The binder covers a largely helical surface of a PucR C-terminal helix-turn-helix domain-containing protein from Nocardioides, where acidic and basic side chains mix with tyrosines and an isoleucine. It is a nanobody of 119 residues and reaches this surface with all three CDR loops. All structures and effects described here come from computation, not experiment.

Target sequence: MRHVAVSDPRGSIAYSDLGVERILALDDNVGEVERLIDDWLGELLSYDDGHGTDLVPTLATYLDLGGRYDDTARELSVHRNTLRYRFGRIAEISDHDLADVDTRLNLHLALRAWRFRRAPRR

Starting binder: QVQLVESGGGLVQPGGSLRLSCAASGFTFSNSFMYWVRQAPGKGPEWLSHMGPRGRTKKYTDSVKGRFTISRDNAKNTLYLQMNSLKPDDTAVYYCVADGPGQDSPKYWGQGTQVTVSS

Numbering is sequential along each chain and follows no antibody scheme. Every mutation is in the binder, and each variant is compared with the baseline, the best design so far.

## Variant 1: positions 56 and 59

Two CDR2 residues change: arginine 56 to phenylalanine and lysine 59 to histidine. Arg56 forms a salt bridge with target Glu43, while Lys59 only grazes target Glu92. The pair is predicted to destabilize the complex severely, and no reliable binding mode emerges. Removing positive charge beside two glutamates is a plausible cause.

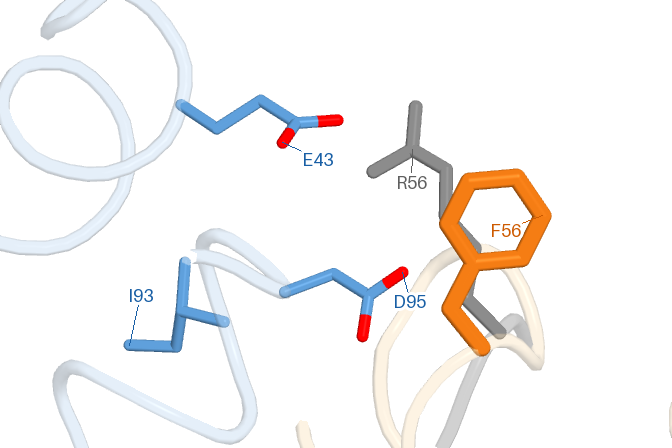
Arginine 56 to phenylalanine, overlaid on the baseline pose near target Glu43, Ile93 and Asp95, with the old side chain gray, the new one orange and target residues blue. These views use one predicted model apiece and draw its polar contacts as dashes; the text counts only contacts that most of the models share.

## Variant 2: positions 33, 102 and 104

The mutations are phenylalanine 33 to threonine, glycine 102 to arginine and aspartate 104 to glutamine. Phe33 in CDR1 rests against target Tyr47, Arg89, Glu92 and Ile93. In CDR3, Gly102 shares a backbone hydrogen bond with target His51, and Asp104 brushes target Tyr85. Predicted affinity falls sharply, leaving the pose uncertain. Threonine may be too small to replace the ring, though either CDR3 mutation could contribute.

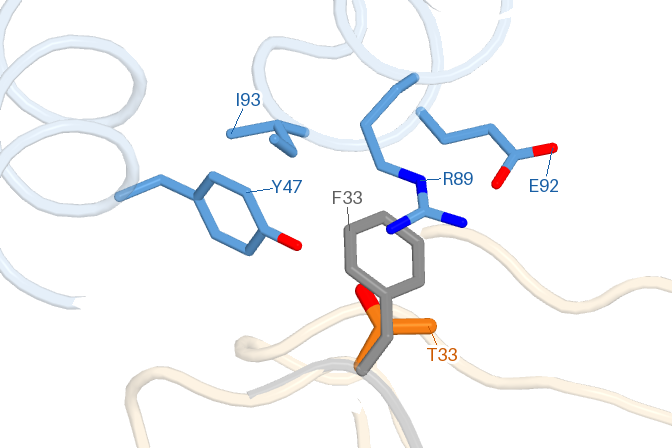
Phenylalanine 33 to threonine, overlaid on the baseline pose among target Tyr47, Arg89, Glu92 and Ile93.

## Variant 3: positions 101 and 105

CDR3 takes proline 101 to glutamine and serine 105 to isoleucine. Pro101 has marginal contact with target His51, and Ser105 has no consistent partner. The modelled interaction gets much weaker, with no dependable pose. Such sparse contacts do not explain this; proline may help hold the loop in shape.

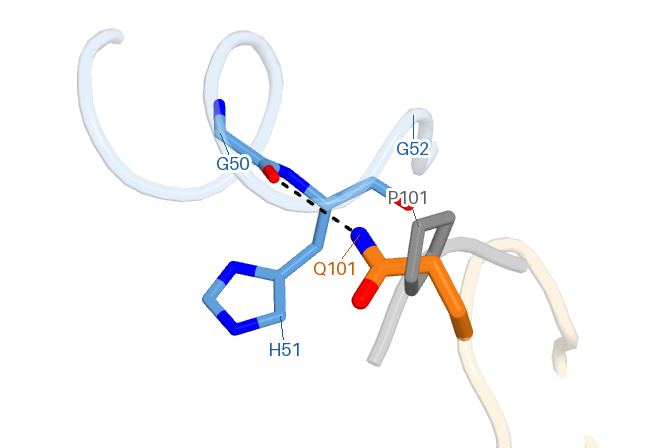
Proline 101 to glutamine beside target Gly50, His51 and Gly52.

## Variant 4: position 31

The only mutation is asparagine 31 to threonine, in CDR1. Asn31 hydrogen-bonds to the backbone of target Ser46 and, through its own backbone, to target His51. The change is predicted to be very damaging, and the binder cannot be placed with confidence. Threonine branches close to the main chain and may fit this spot poorly.

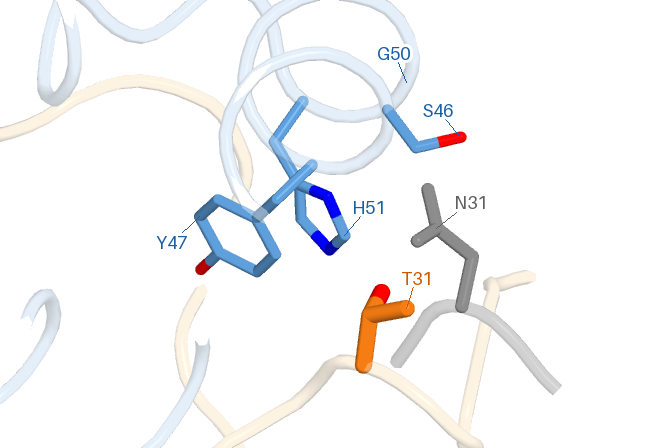
Asparagine 31 to threonine near target Ser46, Tyr47, Gly50 and His51.

## Variant 5: positions 32 and 104

Serine 32 to glycine is paired with aspartate 104 to serine. The old residues lie at the fringes of target His51 and Tyr85, respectively. Predicted affinity drops steeply and the pose is unresolved. The contacts offer little explanation, although glycine could loosen CDR1.

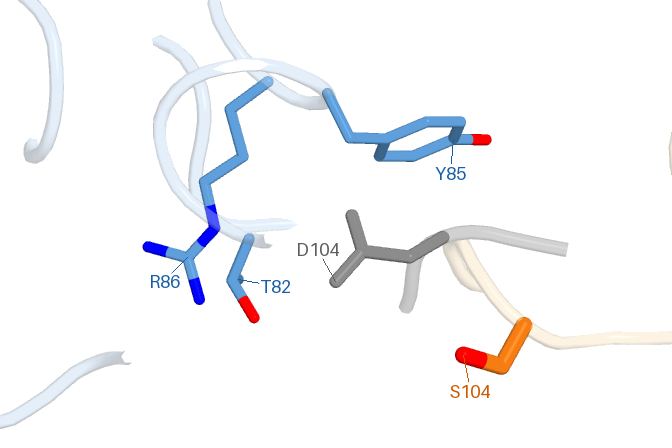
Aspartate 104 to serine near target Thr82, Tyr85 and Arg86.

## Variant 6: positions 35, 57 and 105

This variant combines tyrosine 35 to asparagine, threonine 57 to tyrosine and serine 105 to glycine. Tyr35 hydrogen-bonds to target Arg89, Thr57 lies against target Glu92 and bonds to its backbone, and Ser105 makes no lasting contact. Together they are predicted to destabilize the complex greatly, and no credible pose results. Asparagine may fall short of Arg89, or the new tyrosine may crowd Glu92.

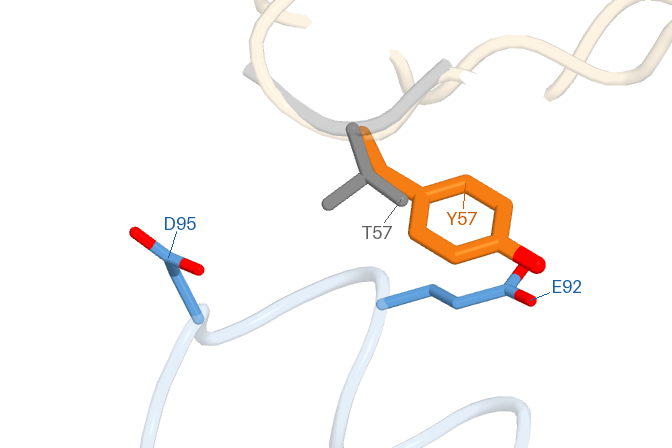
Threonine 57 to tyrosine, overlaid on the baseline pose near target Glu92 and Asp95.

## Variant 7: positions 35, 56 and 59

Here the mutations are tyrosine 35 to glutamine, arginine 56 to asparagine and lysine 59 to histidine. The old residues respectively hydrogen-bond to target Arg89, pair with target Glu43 and skim target Glu92. The modelled interaction is far weaker, without a trustworthy pose. As in variant 1, CDR2 gives up two positive charges, but the missing tyrosine could matter as much.

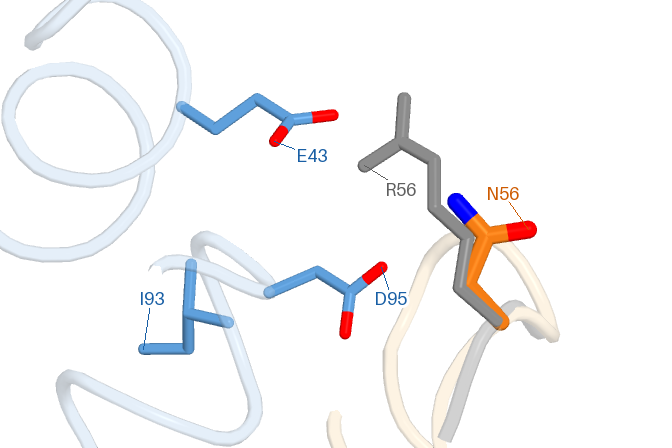
Arginine 56 to asparagine, overlaid on the baseline pose near target Glu43, Ile93 and Asp95.

## Variant 8: positions 33 and 56

Phenylalanine 33 to leucine accompanies arginine 56 to phenylalanine. Phe33 sits among target Tyr47, Arg89, Glu92 and Ile93, and Arg56 pairs with target Glu43. Predicted affinity falls, though less than in the preceding variants, and the pose is again doubtful. Phenylalanine cannot form the salt bridge, so leucine need not be responsible.

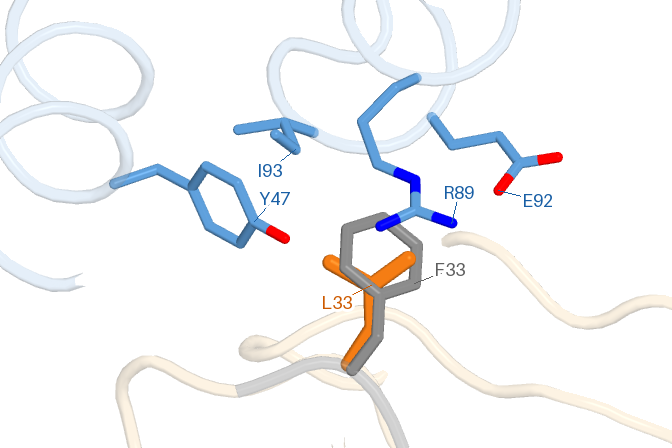
Phenylalanine 33 to leucine, overlaid on the baseline pose among target Tyr47, Arg89, Glu92 and Ile93.

## Variant 9: position 31

Asparagine 31 to histidine replaces the residue that hydrogen-bonds to target Ser46 and His51. It is predicted to be highly damaging, and no convincing pose is found. A rigid ring may be hard to accommodate so close to the target helix.

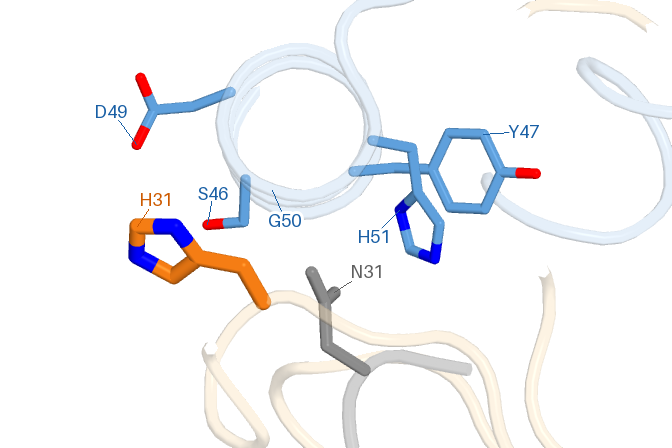
Asparagine 31 to histidine near target Ser46, Asp49, Gly50 and His51.

## Variant 10: position 33

Phenylalanine 33 to methionine alters the side chain touching target Tyr47, Arg89, Glu92 and Ile93. The mutation is predicted to stabilize the complex, and this variant becomes the baseline.

Met33 keeps all those partners except Arg89. Its flexible, nonpolar chain probably lets the surfaces settle together differently. Binder Asn31 trades its bond to the Ser46 backbone for packing against target Ser46 and Gly50. Binder His50 now bonds to the backbone of target Glu92, and binder Arg54 loses a salt bridge with target Glu43.

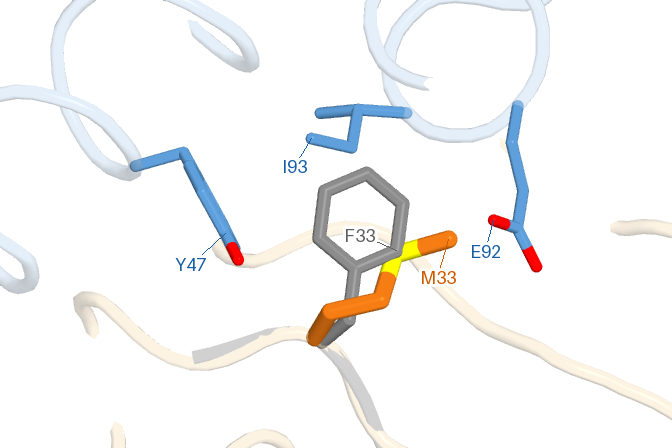
Phenylalanine 33 to methionine, with the old binder overlaid on the new pose, among target Tyr47, Glu92 and Ile93.

## Variant 11: position 54

The mutation is arginine 54 to leucine, in CDR2. In the baseline, Arg54 forms a salt bridge with target Asp38 and hydrogen bonds with target Gly42, Glu43 and Ser46. The change is predicted to be tolerated, with no clear gain or loss, so the baseline stands.

Leu54 lies against Gly42, Glu43 and Ser46 and keeps the main-chain bond to Glu43. Binder Arg56 leaves target Asp39 for the Asp38 backbone, and binder Asn31 gains hydrogen bonds to Ser46. These contacts apparently offset the lost polar ones.

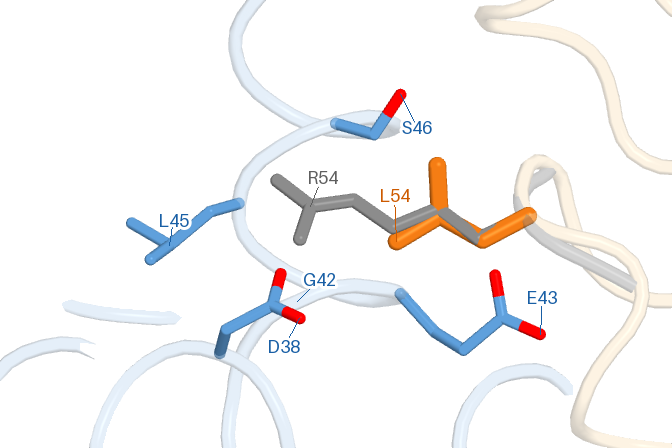
Arginine 54 to leucine near target Asp38, Gly42, Glu43 and Ser46.

## Variant 12: positions 32, 54 and 55

This set is serine 32 to glycine, arginine 54 to isoleucine and glycine 55 to tyrosine. Arg54 spans target Asp38, Gly42, Glu43 and Ser46, while Ser32 and Gly55 only lightly touch target His51 and Glu43, respectively. Predicted affinity plunges, and the pose becomes unreliable. Since leucine can replace Arg54, lost charge is an unlikely cause. Isoleucine's branching, tyrosine's bulk or a looser CDR1 could each be involved.

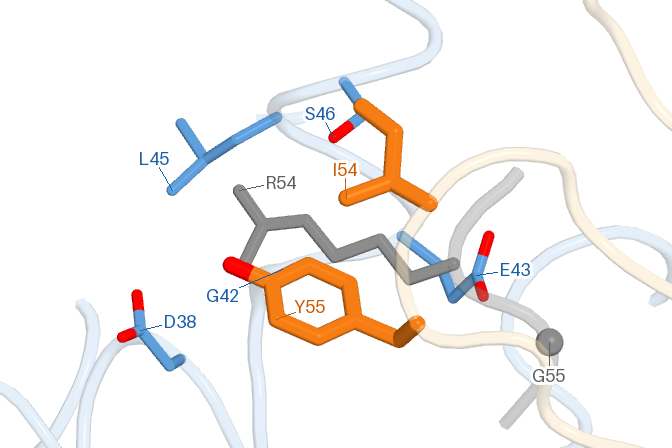
Arginine 54 to isoleucine and glycine 55 to tyrosine near target Asp38, Gly42, Glu43 and Ser46.

## Variant 13: positions 31, 54 and 103

Each CDR takes one mutation: asparagine 31 to leucine, arginine 54 to leucine and glutamine 103 to aspartate. Asn31 rests on target Ser46 and Gly50, Arg54 reaches from target Asp38 to Ser46, and Gln103 lies against target Thr53 and Tyr85. The modelled interaction gets stronger, and all three mutations enter the baseline.

Leu31 adds contact with target Asp49, and Leu54 covers Gly42, Glu43 and Ser46. Asp103 leaves Thr53, keeps Tyr85 and forms a salt bridge with target Arg86. Binder Arg56 switches its salt bridge from target Asp39 to Asp38. Because Leu54 alone is neutral, the gain probably involves the wider packing at 31, the new charge pair at 103, or both.

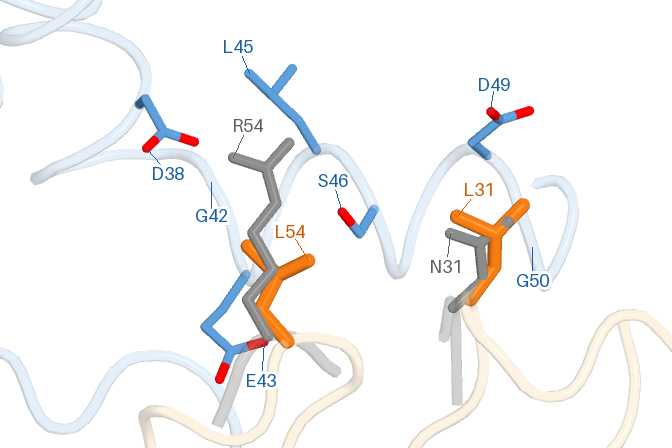
Arginine 54 to leucine and asparagine 31 to leucine along target Gly42, Glu43, Ser46, Asp49 and Gly50.

## Variant 14: positions 101 and 102

CDR3 receives proline 101 to asparagine and glycine 102 to valine. Pro101 grazes target His51, and Gly102 bonds to it backbone to backbone. The pair is predicted to be damaging and is not kept.

Asn101 stays marginal, and Val102 has no stable contact. New hydrogen bonds, from binder Gly100 to His51 and binder Tyr35 to target Glu92, do not compensate. The proline and glycine may together support a turn that presents the backbone to His51.

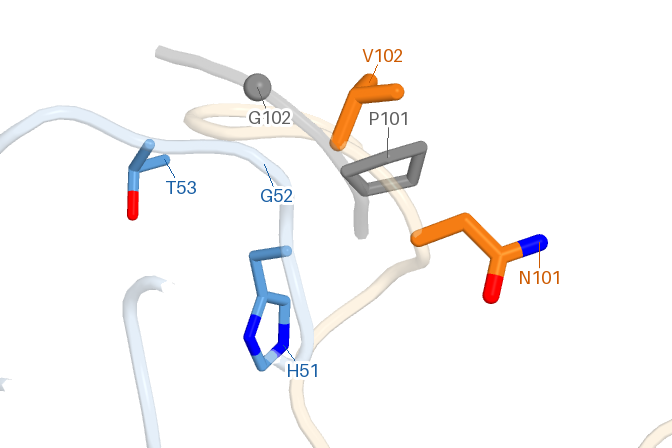
Glycine 102 to valine and proline 101 to asparagine beside target His51, Gly52 and Thr53.

## Variant 15: positions 52 and 57

In CDR2, glycine 52 to serine joins threonine 57 to valine. Gly52 scarcely reaches target Glu43. Thr57 bonds to Glu43 through its main chain, and both touches target Ile93 and bonds to its backbone. The combination is predicted to be advantageous and becomes the baseline.

Ser52 contacts and hydrogen-bonds to Glu43, which also gains a bond from the backbone of binder Gly55. Val57 gives up threonine's hydrogen bonds and settles against target Ser94 and Asp95. Better pairing of the Glu43 carboxylate may explain the gain, though neither mutation is tested alone.

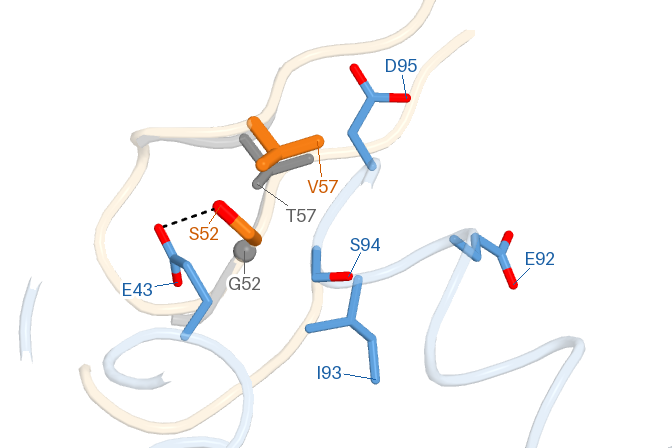
Threonine 57 to valine and glycine 52 to serine near target Glu43, Ile93, Ser94 and Asp95.

## What the target wants

Variant 15 is the best design overall, carrying Leu31, Met33, Ser52, Leu54, Val57 and Asp103. Its modelled interface is confident, and its predicted affinity is far above that of the starting binder.

Final binder: QVQLVESGGGLVQPGGSLRLSCAASGFTFSLSMMYWVRQAPGKGPEWLSHMSPLGRVKKYTDSVKGRFTISRDNAKNTLYLQMNSLKPDDTAVYYCVADGPGDDSPKYWGQGTQVTVSS

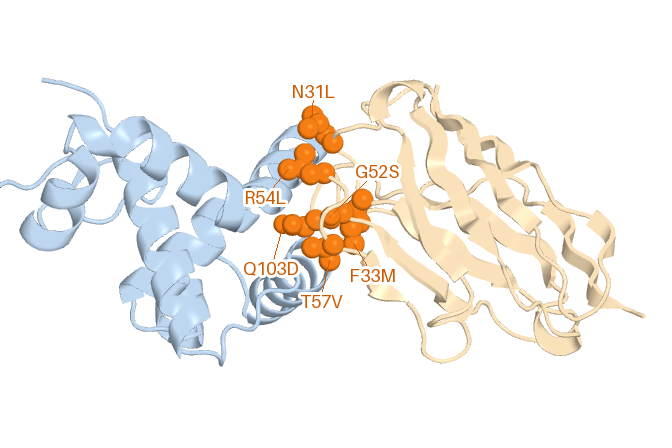
The final complex, with the target pale blue, the binder pale orange and side chains that differ from the start as orange spheres.

The predictions favor flexible, nonpolar methionine at binder position 33, against target Tyr47, Glu92 and Ile93; this is the only gain traced to a single mutation. Aliphatic side chains also suit the flanks, with Leu31 and Leu54 along the helix bearing target Ser46, and Val57 against target Ser94 and Asp95.

Around this packing, the models favor complementary polar groups. On the acidic side, binder Ser52 bonds to target Glu43, while binder Arg56 and Lys59 pair with target Asp38 and Asp95. On the basic side, binder Tyr35 and Asp99 engage target Arg89, and binder Asp103 pairs with target Arg86.

The predictions argue against threonine or histidine at binder position 31. They also favor keeping binder Ser32, Tyr35, Gly55, Arg56, Lys59, Pro101, Gly102, Asp104 and Ser105, with less certainty, because these are only ever replaced alongside other mutations.